# Designing a nanobody against a DUF3247 family protein

The target is a DUF3247 family protein from Xanthomonadaceae.

Target sequence: MSKYADAVHTDPETIAALQAWLPHLPEQAQVLVLLDDGTQVSGTVSVRPTLQTFRDHHEHEGINGVLRLDDLLDPAQQHYIWLDRIREVQPLAPAS

Starting nanobody, numbered sequentially rather than by an antibody scheme: QVQLQESGGGLVQAGGSLRLSCTYSGQTDSINAMGWFRQAPGKERETVATINWRGDSTQYADAVKGRFTISRDNAKDTVYLEMNSLKPEDTAVYYCASPTIDSSKRADINWGQGTQVTVSS

A model of the two together, with the target as the first chain:
Amino acid sequence: MSKYADAVHTDPETIAALQAWLPHLPEQAQVLVLLDDGTQVSGTVSVRPTLQTFRDHHEHEGINGVLRLDDLLDPAQQHYIWLDRIREVQPLAPAS
Amino acid sequence: QVQLQESGGGLVQAGGSLRLSCTYSGQTDSINAMGWFRQAPGKERETVATINWRGDSTQYADAVKGRFTISRDNAKDTVYLEMNSLKPEDTAVYYCASPTIDSSKRADINWGQGTQVTVSS
């Protein structure tokens, strides 16, 4: 079954930028993620994301990845974030 | 930066109702959940209810299910807790919480100062 994304990437510079996020997103890390549209999402990384092959809506293949965050206040709420939308990742202090 | 102000607490007889309000000031583009928590004397703070940013998904502690309703009005920057069929066990300081996100500082959970709810028997 093909996985679909709104955007996929084949150029080496973009793929390297996506790869560069992964060390900042280890399992159980608490992070703030700033998206390219100014949206902010904070949460706990449930599974370390990976780069994978997707198809866009024109059936072109390329690379992207999905980050899943469990919400800080409601861990049953999940946020799914495309790696190519990330502008910034910041660590958070642990919730007390 | 978001600041939280709780209001609506007070003294009420068992079986009565109260509506708590939490007004948040300062714009945030966060899509995280917000919530109500409570702490009774000598006990740890506990979750009462949470609501997602759209207002269409809620969670409740078992002790309050069917009696309390969380809602939000993003046009007024306010989250509400409607408390019905109140019991003496609901007596506590009620706190509103949100994530506080500031790109210049490490972020943490932002707590209001609390509003006292006292339910007499």

All structures and effects on binding here come from a computer model's assessment of the interface, not from measurement.

## CDR1 and the base of CDR3

Round 1: What does A97W do at the base of the binder's CDR3?

Result: Predicted affinity is much lower. Binder Ala97 only grazes target Leu73, and with tryptophan there the nanobody cannot be placed reliably. A light contact need not mean spare room, and the large indole ring probably does not fit. The starting design remains the incumbent, the best so far and the basis for the next round.

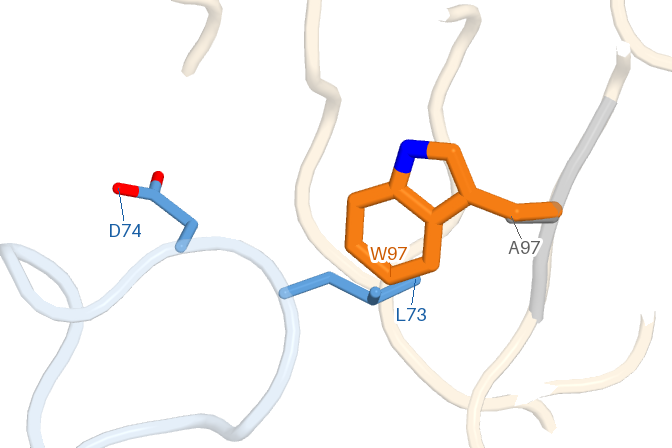
A97W is overlaid on the earlier pose, with the old side chain in gray, the new one in orange, and target Leu73 and Asp74 in blue. Here and below, any dashes link polar atoms that lie close in one sampled model; the discussion ignores those that don't recur across predictions.

Round 2: How does S98F fare, one position further along CDR3?

Result: It is predicted to be strongly deleterious and is dropped. Binder Ser98 has only marginal contact with target Leu73, and the phenylalanine variant yields no trustworthy complex. An aromatic ring can suit a leucine neighbor, but here it may crowd the base of the loop.

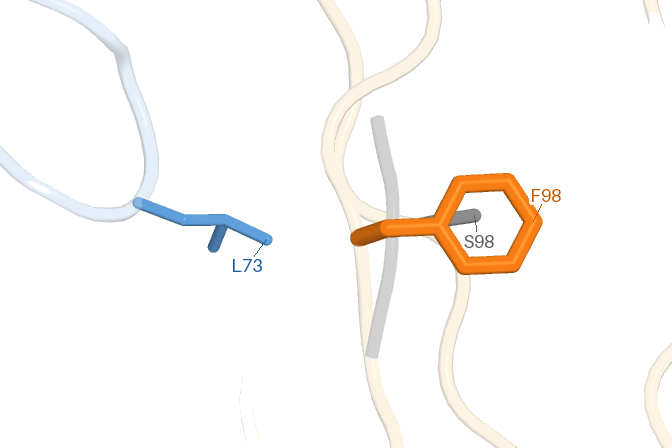
S98F is overlaid on the earlier pose beside target Leu73.

Round 3: What happens when D29T and N32L enter CDR1 together?

Result: The variant is expected to be a far weaker binder, so the incumbent stays. Binder Asp29 makes a backbone hydrogen bond with target Gln40, while binder Asn32 rests against target Ser42 and Asp71, hydrogen-bonding to Asp71 and the Ser42 backbone. The variant has no dependable binding mode. Leucine cannot form asparagine's side-chain hydrogen bonds, which may matter, but the substitutions are not tested separately.

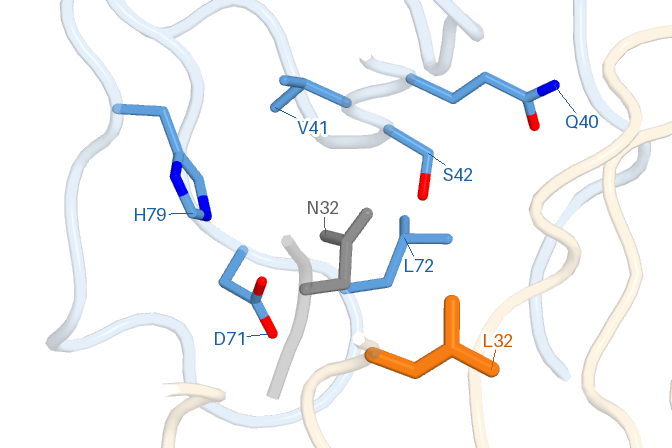
N32L is superimposed on the earlier pose near target Gln40, Ser42 and Asp71.

Round 4: What is the effect of I31P, also in CDR1?

Result: It is predicted to diminish binding sharply and is not kept. Binder Ile31 lies against target Thr39, Val41 and His79, and its backbone pairs with that of target Gln40. With proline, the model finds no convincing arrangement. Proline lacks an amide hydrogen and restricts the backbone, so it could disturb both the pairing and the packing.

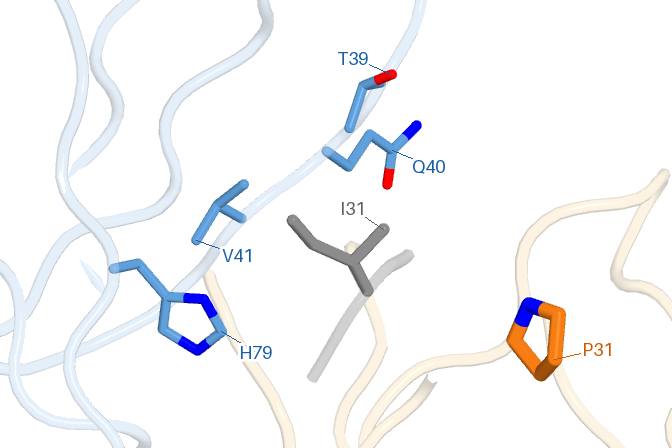
I31P is laid onto the earlier pose among target Thr39, Gln40, Val41 and His79.

## CDR3, target Leu73 and the target's C-terminal stretch

Round 5: What does I109M do near the end of CDR3?

Result: Predicted affinity is far lower, and isoleucine stays. Binder Ile109 packs against target Leu73, whereas the methionine variant's placement is too uncertain to assign contacts. Both residues are hydrophobic, so isoleucine's branched, less flexible shape may be what counts.

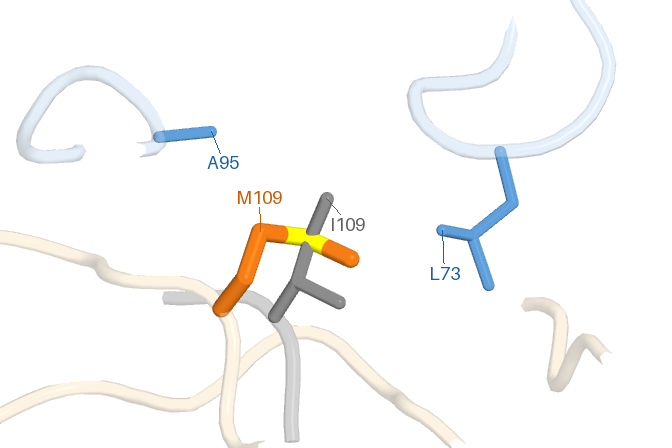
I109M is shown with target Leu73 and Ala95.

Round 6: How does the design respond to P99L in CDR3?

Result: The substitution is predicted to boost binding, and this variant becomes the incumbent. Binder Pro99 contacts target Leu73, while Leu99 reaches both Leu72 and Leu73, plausibly covering more of this hydrophobic patch.

The nanobody also shifts. Its framework Thr47 now touches and hydrogen-bonds to target Asp74, and its CDR2 Gln59 meets target Gln77. Binder Asp29 and Ile31 lose their backbone bonds to target Gln40, and Ile31 leaves target Thr39. The gain may therefore reflect the new pose as well as local packing.

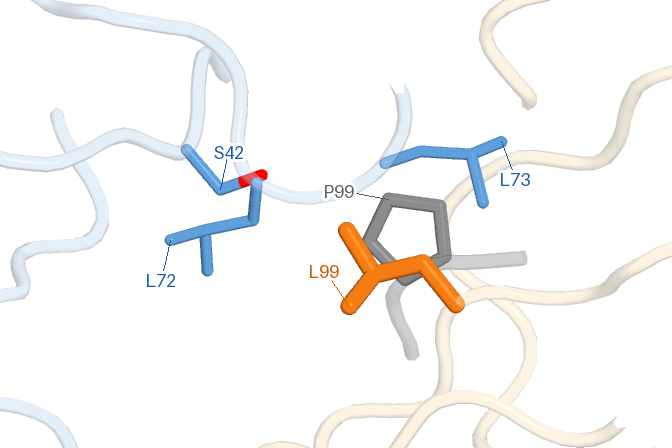
P99L is shown with target Ser42, Leu72 and Leu73.

Round 7: What follows from A107G in CDR3?

Result: The variant is expected to be a weaker binder and is set aside. In the incumbent, binder Ala107 forms backbone hydrogen bonds with target Ala93 and Ala95, but Gly107 merely brushes them. A new backbone bond between binder Arg54 and target Gln40 does not appear to compensate. Glycine has the same backbone bonding groups, so its extra flexibility is a likely cause.

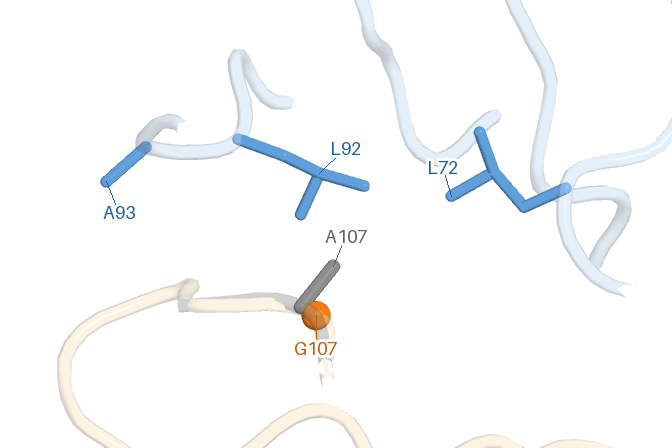
A107G appears alongside target Leu72, Leu92 and Ala93.

Round 8: What do L99I and K105F do together in CDR3?

Result: The pair is predicted to be highly deleterious, and neither is kept. Binder Leu99 covers target Leu72 and Leu73. Binder Lys105 hydrogen-bonds to target Gln90, lies along Leu92 and pairs with the Ala93 backbone. The variant cannot be positioned with confidence, and this round alone cannot tell which substitution is responsible.

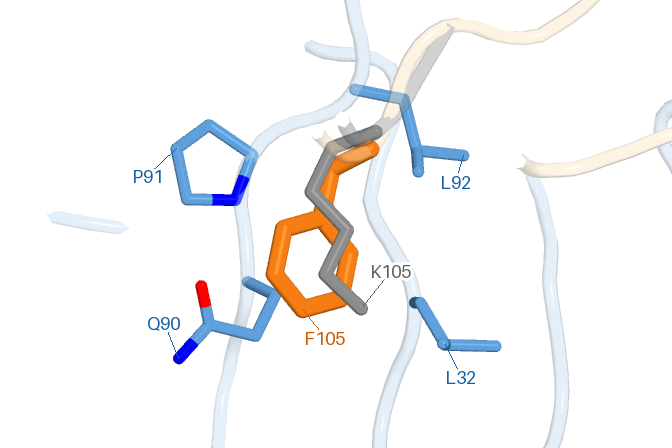
K105F is shown with target Leu32, Gln90, Pro91 and Leu92.

## Around target Ser42, Leu73 and Ala93

Round 9: How does A33Y in CDR1 fare?

Result: Predicted affinity is much lower, so alanine stays. Binder Ala33 scarcely reaches target Leu73, whereas Tyr33 packs against Leu73 and Asp71 and hydrogen-bonds to the latter. Binder Trp111 also meets target Leu73, and binder Thr47 trades packing against target Asp74 for a backbone hydrogen bond to it.

However, binder Gln59 leaves target Gln77, and binder Ala107 loses its backbone bond to target Ala93. The ring seems to win local contacts at the expense of the wider fit.

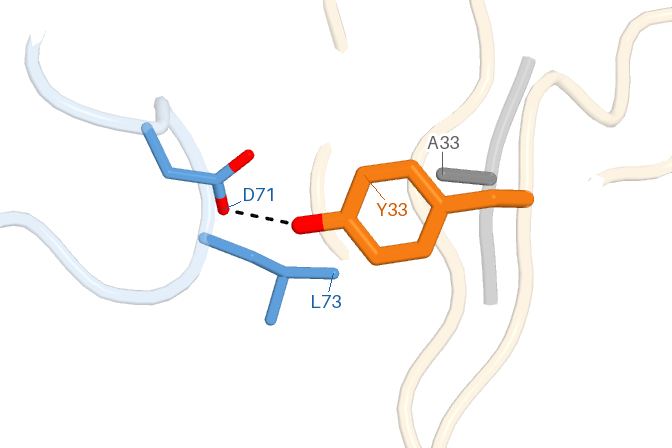
A33Y is shown beside target Asp71 and Leu73.

Round 10: What about A33W in CDR1 with R54S in CDR2?

Result: A far weaker binder is expected, and the incumbent stands. Binder Ala33 sits at the edge of target Leu73, and binder Arg54 leans on target Gln40. No reliable complex emerges once they are replaced. Excess bulk at position 33 would agree with round 9, though shortening Arg54 may also contribute.

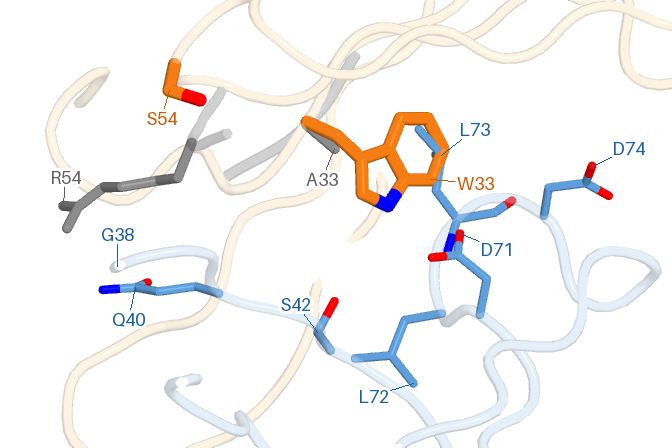
A33W and R54S are overlaid on the earlier pose near target Gln40, Ser42, Asp71 and Leu73.

Round 11: What comes of combining A97P and R106D in CDR3?

Result: Together they are predicted to diminish binding greatly and are discarded. Binder Ala97 lightly touches target Leu73, while binder Arg106 rests on target Ala93 and hydrogen-bonds to the Pro94 backbone. The variant's pose is unresolved. Proline might distort the base of the loop, and aspartate lacks arginine's reach and side-chain hydrogen-bond donors, so either could be responsible.

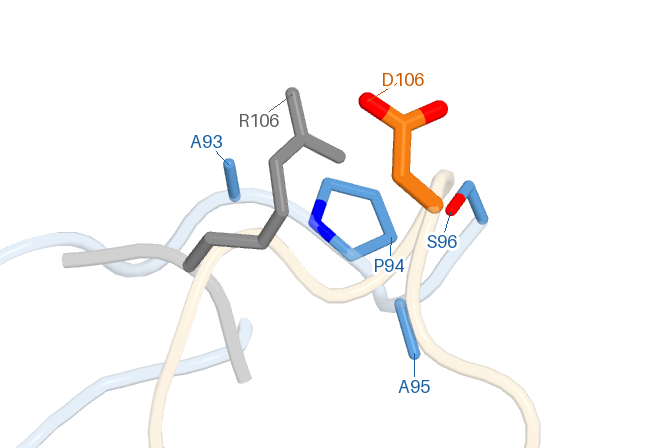
R106D is laid onto the earlier pose beside target Ala93, Pro94, Ala95 and Ser96.

Round 12: What does N32W do in CDR1?

Result: It is predicted to be roughly neutral, leaving the incumbent unchanged. In the shifted pose, binder Asn32 only skims target Leu32, Gln40 and Ser42. Tryptophan packs against all of them and hydrogen-bonds to Ser42, but binder Ile101 loses its contact with target Leu32. The gain and the loss may cancel.

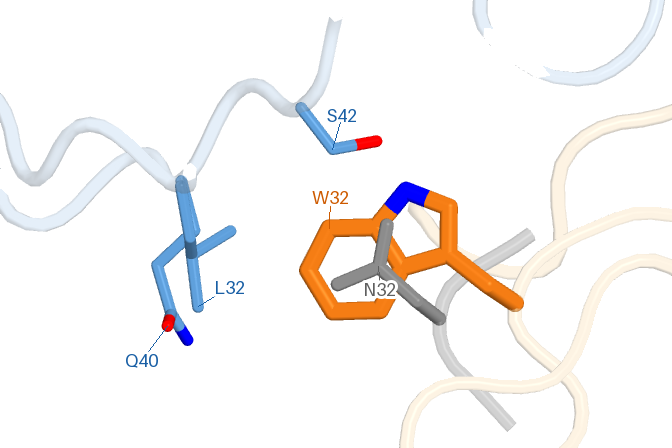
N32W is shown with target Leu32, Gln40 and Ser42.

Round 13: How does L99I in CDR3 behave on its own?

Result: Predicted affinity is far lower, and leucine is retained. Binder Leu99 spans target Leu72 and Leu73, yet its isomer gives no credible pose. Isoleucine branches closer to the backbone, which may spoil the fit or the loop's shape. This substitution could account for round 8 by itself, so the effect of K105F remains unknown.

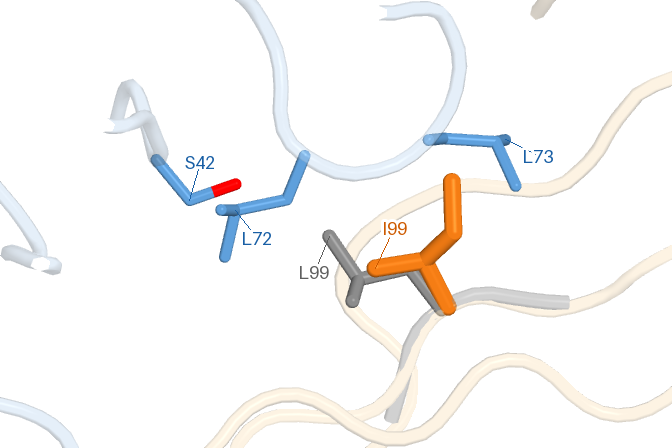
L99I is superimposed on the earlier pose with target Ser42, Leu72 and Leu73.

Round 14: What is the effect of A97L at the base of CDR3?

Result: It is predicted to be deleterious and is not adopted. Binder Leu97 packs against target Leu73, which Ala97 hardly touches, so the contacts do not explain the decline. Taken with the tryptophan and proline variants, it suggests that this position suits a small residue that leaves the backbone undistorted.

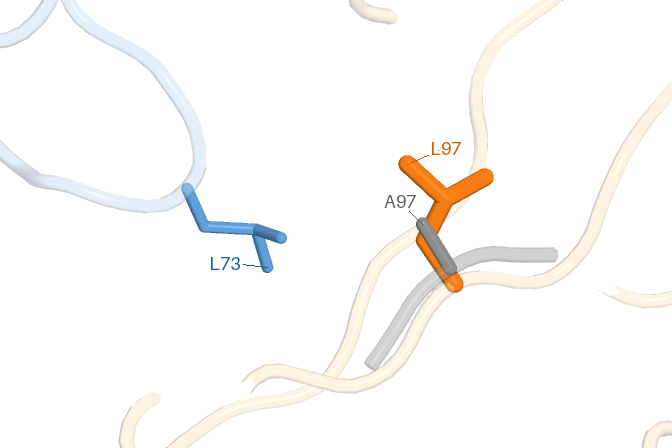
A97L appears next to target Leu73.

## The target's leucine patches and nearby glutamines

Round 15: What happens with R54N in CDR2 and I101L in CDR3?

Result: The variant is expected to be a much weaker binder, and the incumbent holds. Binder Arg54 contacts target Gln40, and binder Ile101 nestles against target Leu32 and Leu92. The model cannot settle on a complex for the variant. Both rounds that replace Arg54 fare badly, but each includes another substitution, so the cause stays open.

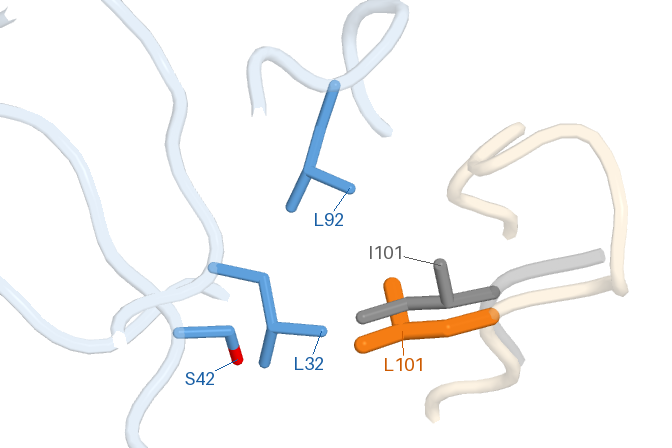
I101L is shown among target Leu32, Ser42 and Leu92.

Round 16: How do L99Y and I109V fare together in CDR3?

Result: They are predicted to diminish binding severely, and both are dropped. Binder Leu99 and Ile109 share target Leu73, with Leu99 also reaching Leu72, and the variant has no dependable pose. Enlarging one side chain while trimming the other may upset a close fit, though their effects cannot be separated.

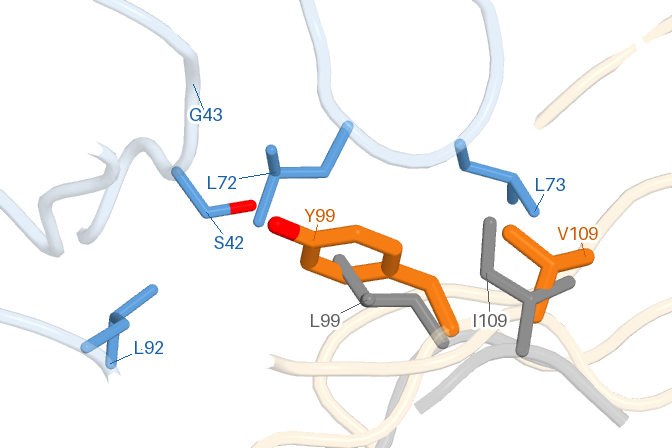
L99Y and I109V are overlaid on the earlier pose near target Ser42, Leu72, Leu73 and Leu92.

Round 17: What happens with Q59N in CDR2 and K105Y in CDR3?

Result: Predicted affinity is higher, and both substitutions join P99L in the incumbent. Binder Asn59 keeps glutamine's contact with target Gln77. Binder Tyr105 gives up lysine's hydrogen bond to target Gln90 but packs against target Leu32, Gln90 and Leu92, preserving the backbone bond to Ala93. A broad ring may cover this largely hydrophobic surface better than lysine does, but neither substitution is tested alone, so the credit belongs to the pair.

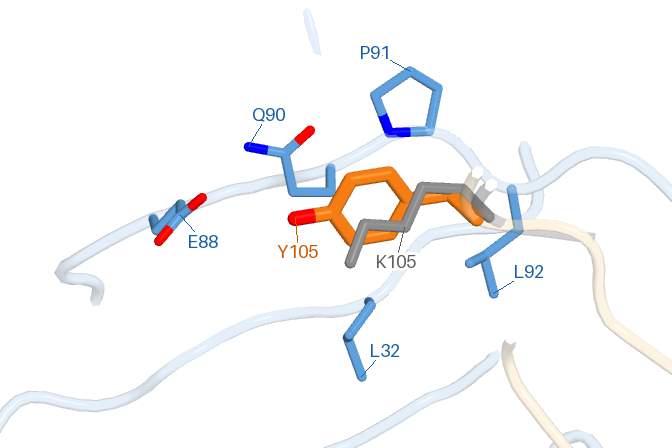
K105Y is shown with target Leu32, Gln90 and Leu92.

Round 18: What does N32Y do in CDR1?

Result: It is predicted to be beneficial and is carried forward. In the incumbent from round 17, binder Asn32 hydrogen-bonds to target Ser42, whereas Tyr32 rests against target Leu32. Binder Arg54 also exchanges a hydrogen bond to the backbone of target Gly38 for backbone pairing with Gln40.

Unlike tryptophan, tyrosine leaves binder Ile101 in contact with target Leu32. The smaller ring may add packing without displacing its neighbor, although the two rings are tested on different incumbents.

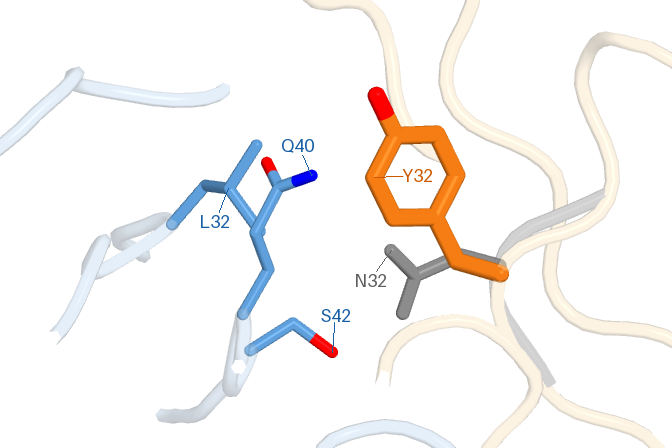
N32Y is shown with target Leu32, Gln40 and Ser42.

## The interface as a whole

The best design comes from round 18 and carries N32Y, Q59N, P99L and K105Y. Its predicted affinity is far higher than that of the starting nanobody, and its interface is modelled with confidence.

Final sequence: QVQLQESGGGLVQAGGSLRLSCTYSGQTDSIYAMGWFRQAPGKERETVATINWRGDSTNYADAVKGRFTISRDNAKDTVYLEMNSLKPEDTAVYYCASLTIDSSYRADINWGQGTQVTVSS

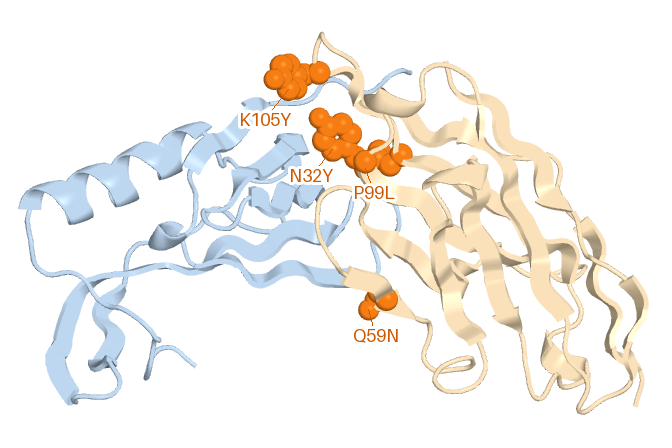
The final complex has the target in pale blue and the binder in pale orange, with side chains that differ from the start as orange spheres.

What does this target want from a binder?

The predictions favor closely fitted hydrophobic side chains on two leucine patches. At the first, binder Leu99 covers target Leu72 and Leu73, while binder Phe37, Thr50 and Ile109 also gather around Leu73. Shape appears to matter here, since even isoleucine at binder position 99 or methionine at 109 sharply lowers predicted affinity. At the second, binder Ile101 and Tyr105 cover target Leu32 and Leu92, and binder Tyr32 adds another ring against target Leu32.

Around these patches, the favored design holds polar contacts. The backbones of binder Tyr105 and Ala107 pair with the target's Ala93 to Ala95 stretch, and binder Asn52 and Arg54 bond to the backbone of target Gln40. Binder Thr47 hydrogen-bonds to target Asp74, and binder Asn59 rests against target Gln77.

The predictions favor keeping binder positions 33, 97 and 98 small, and they disfavor glycine at 107 and, in the starting pose, proline at 31. Larger side chains are favored only where they add packing while leaving the neighboring hydrophobic contacts and the CDR3 backbone pairing in place.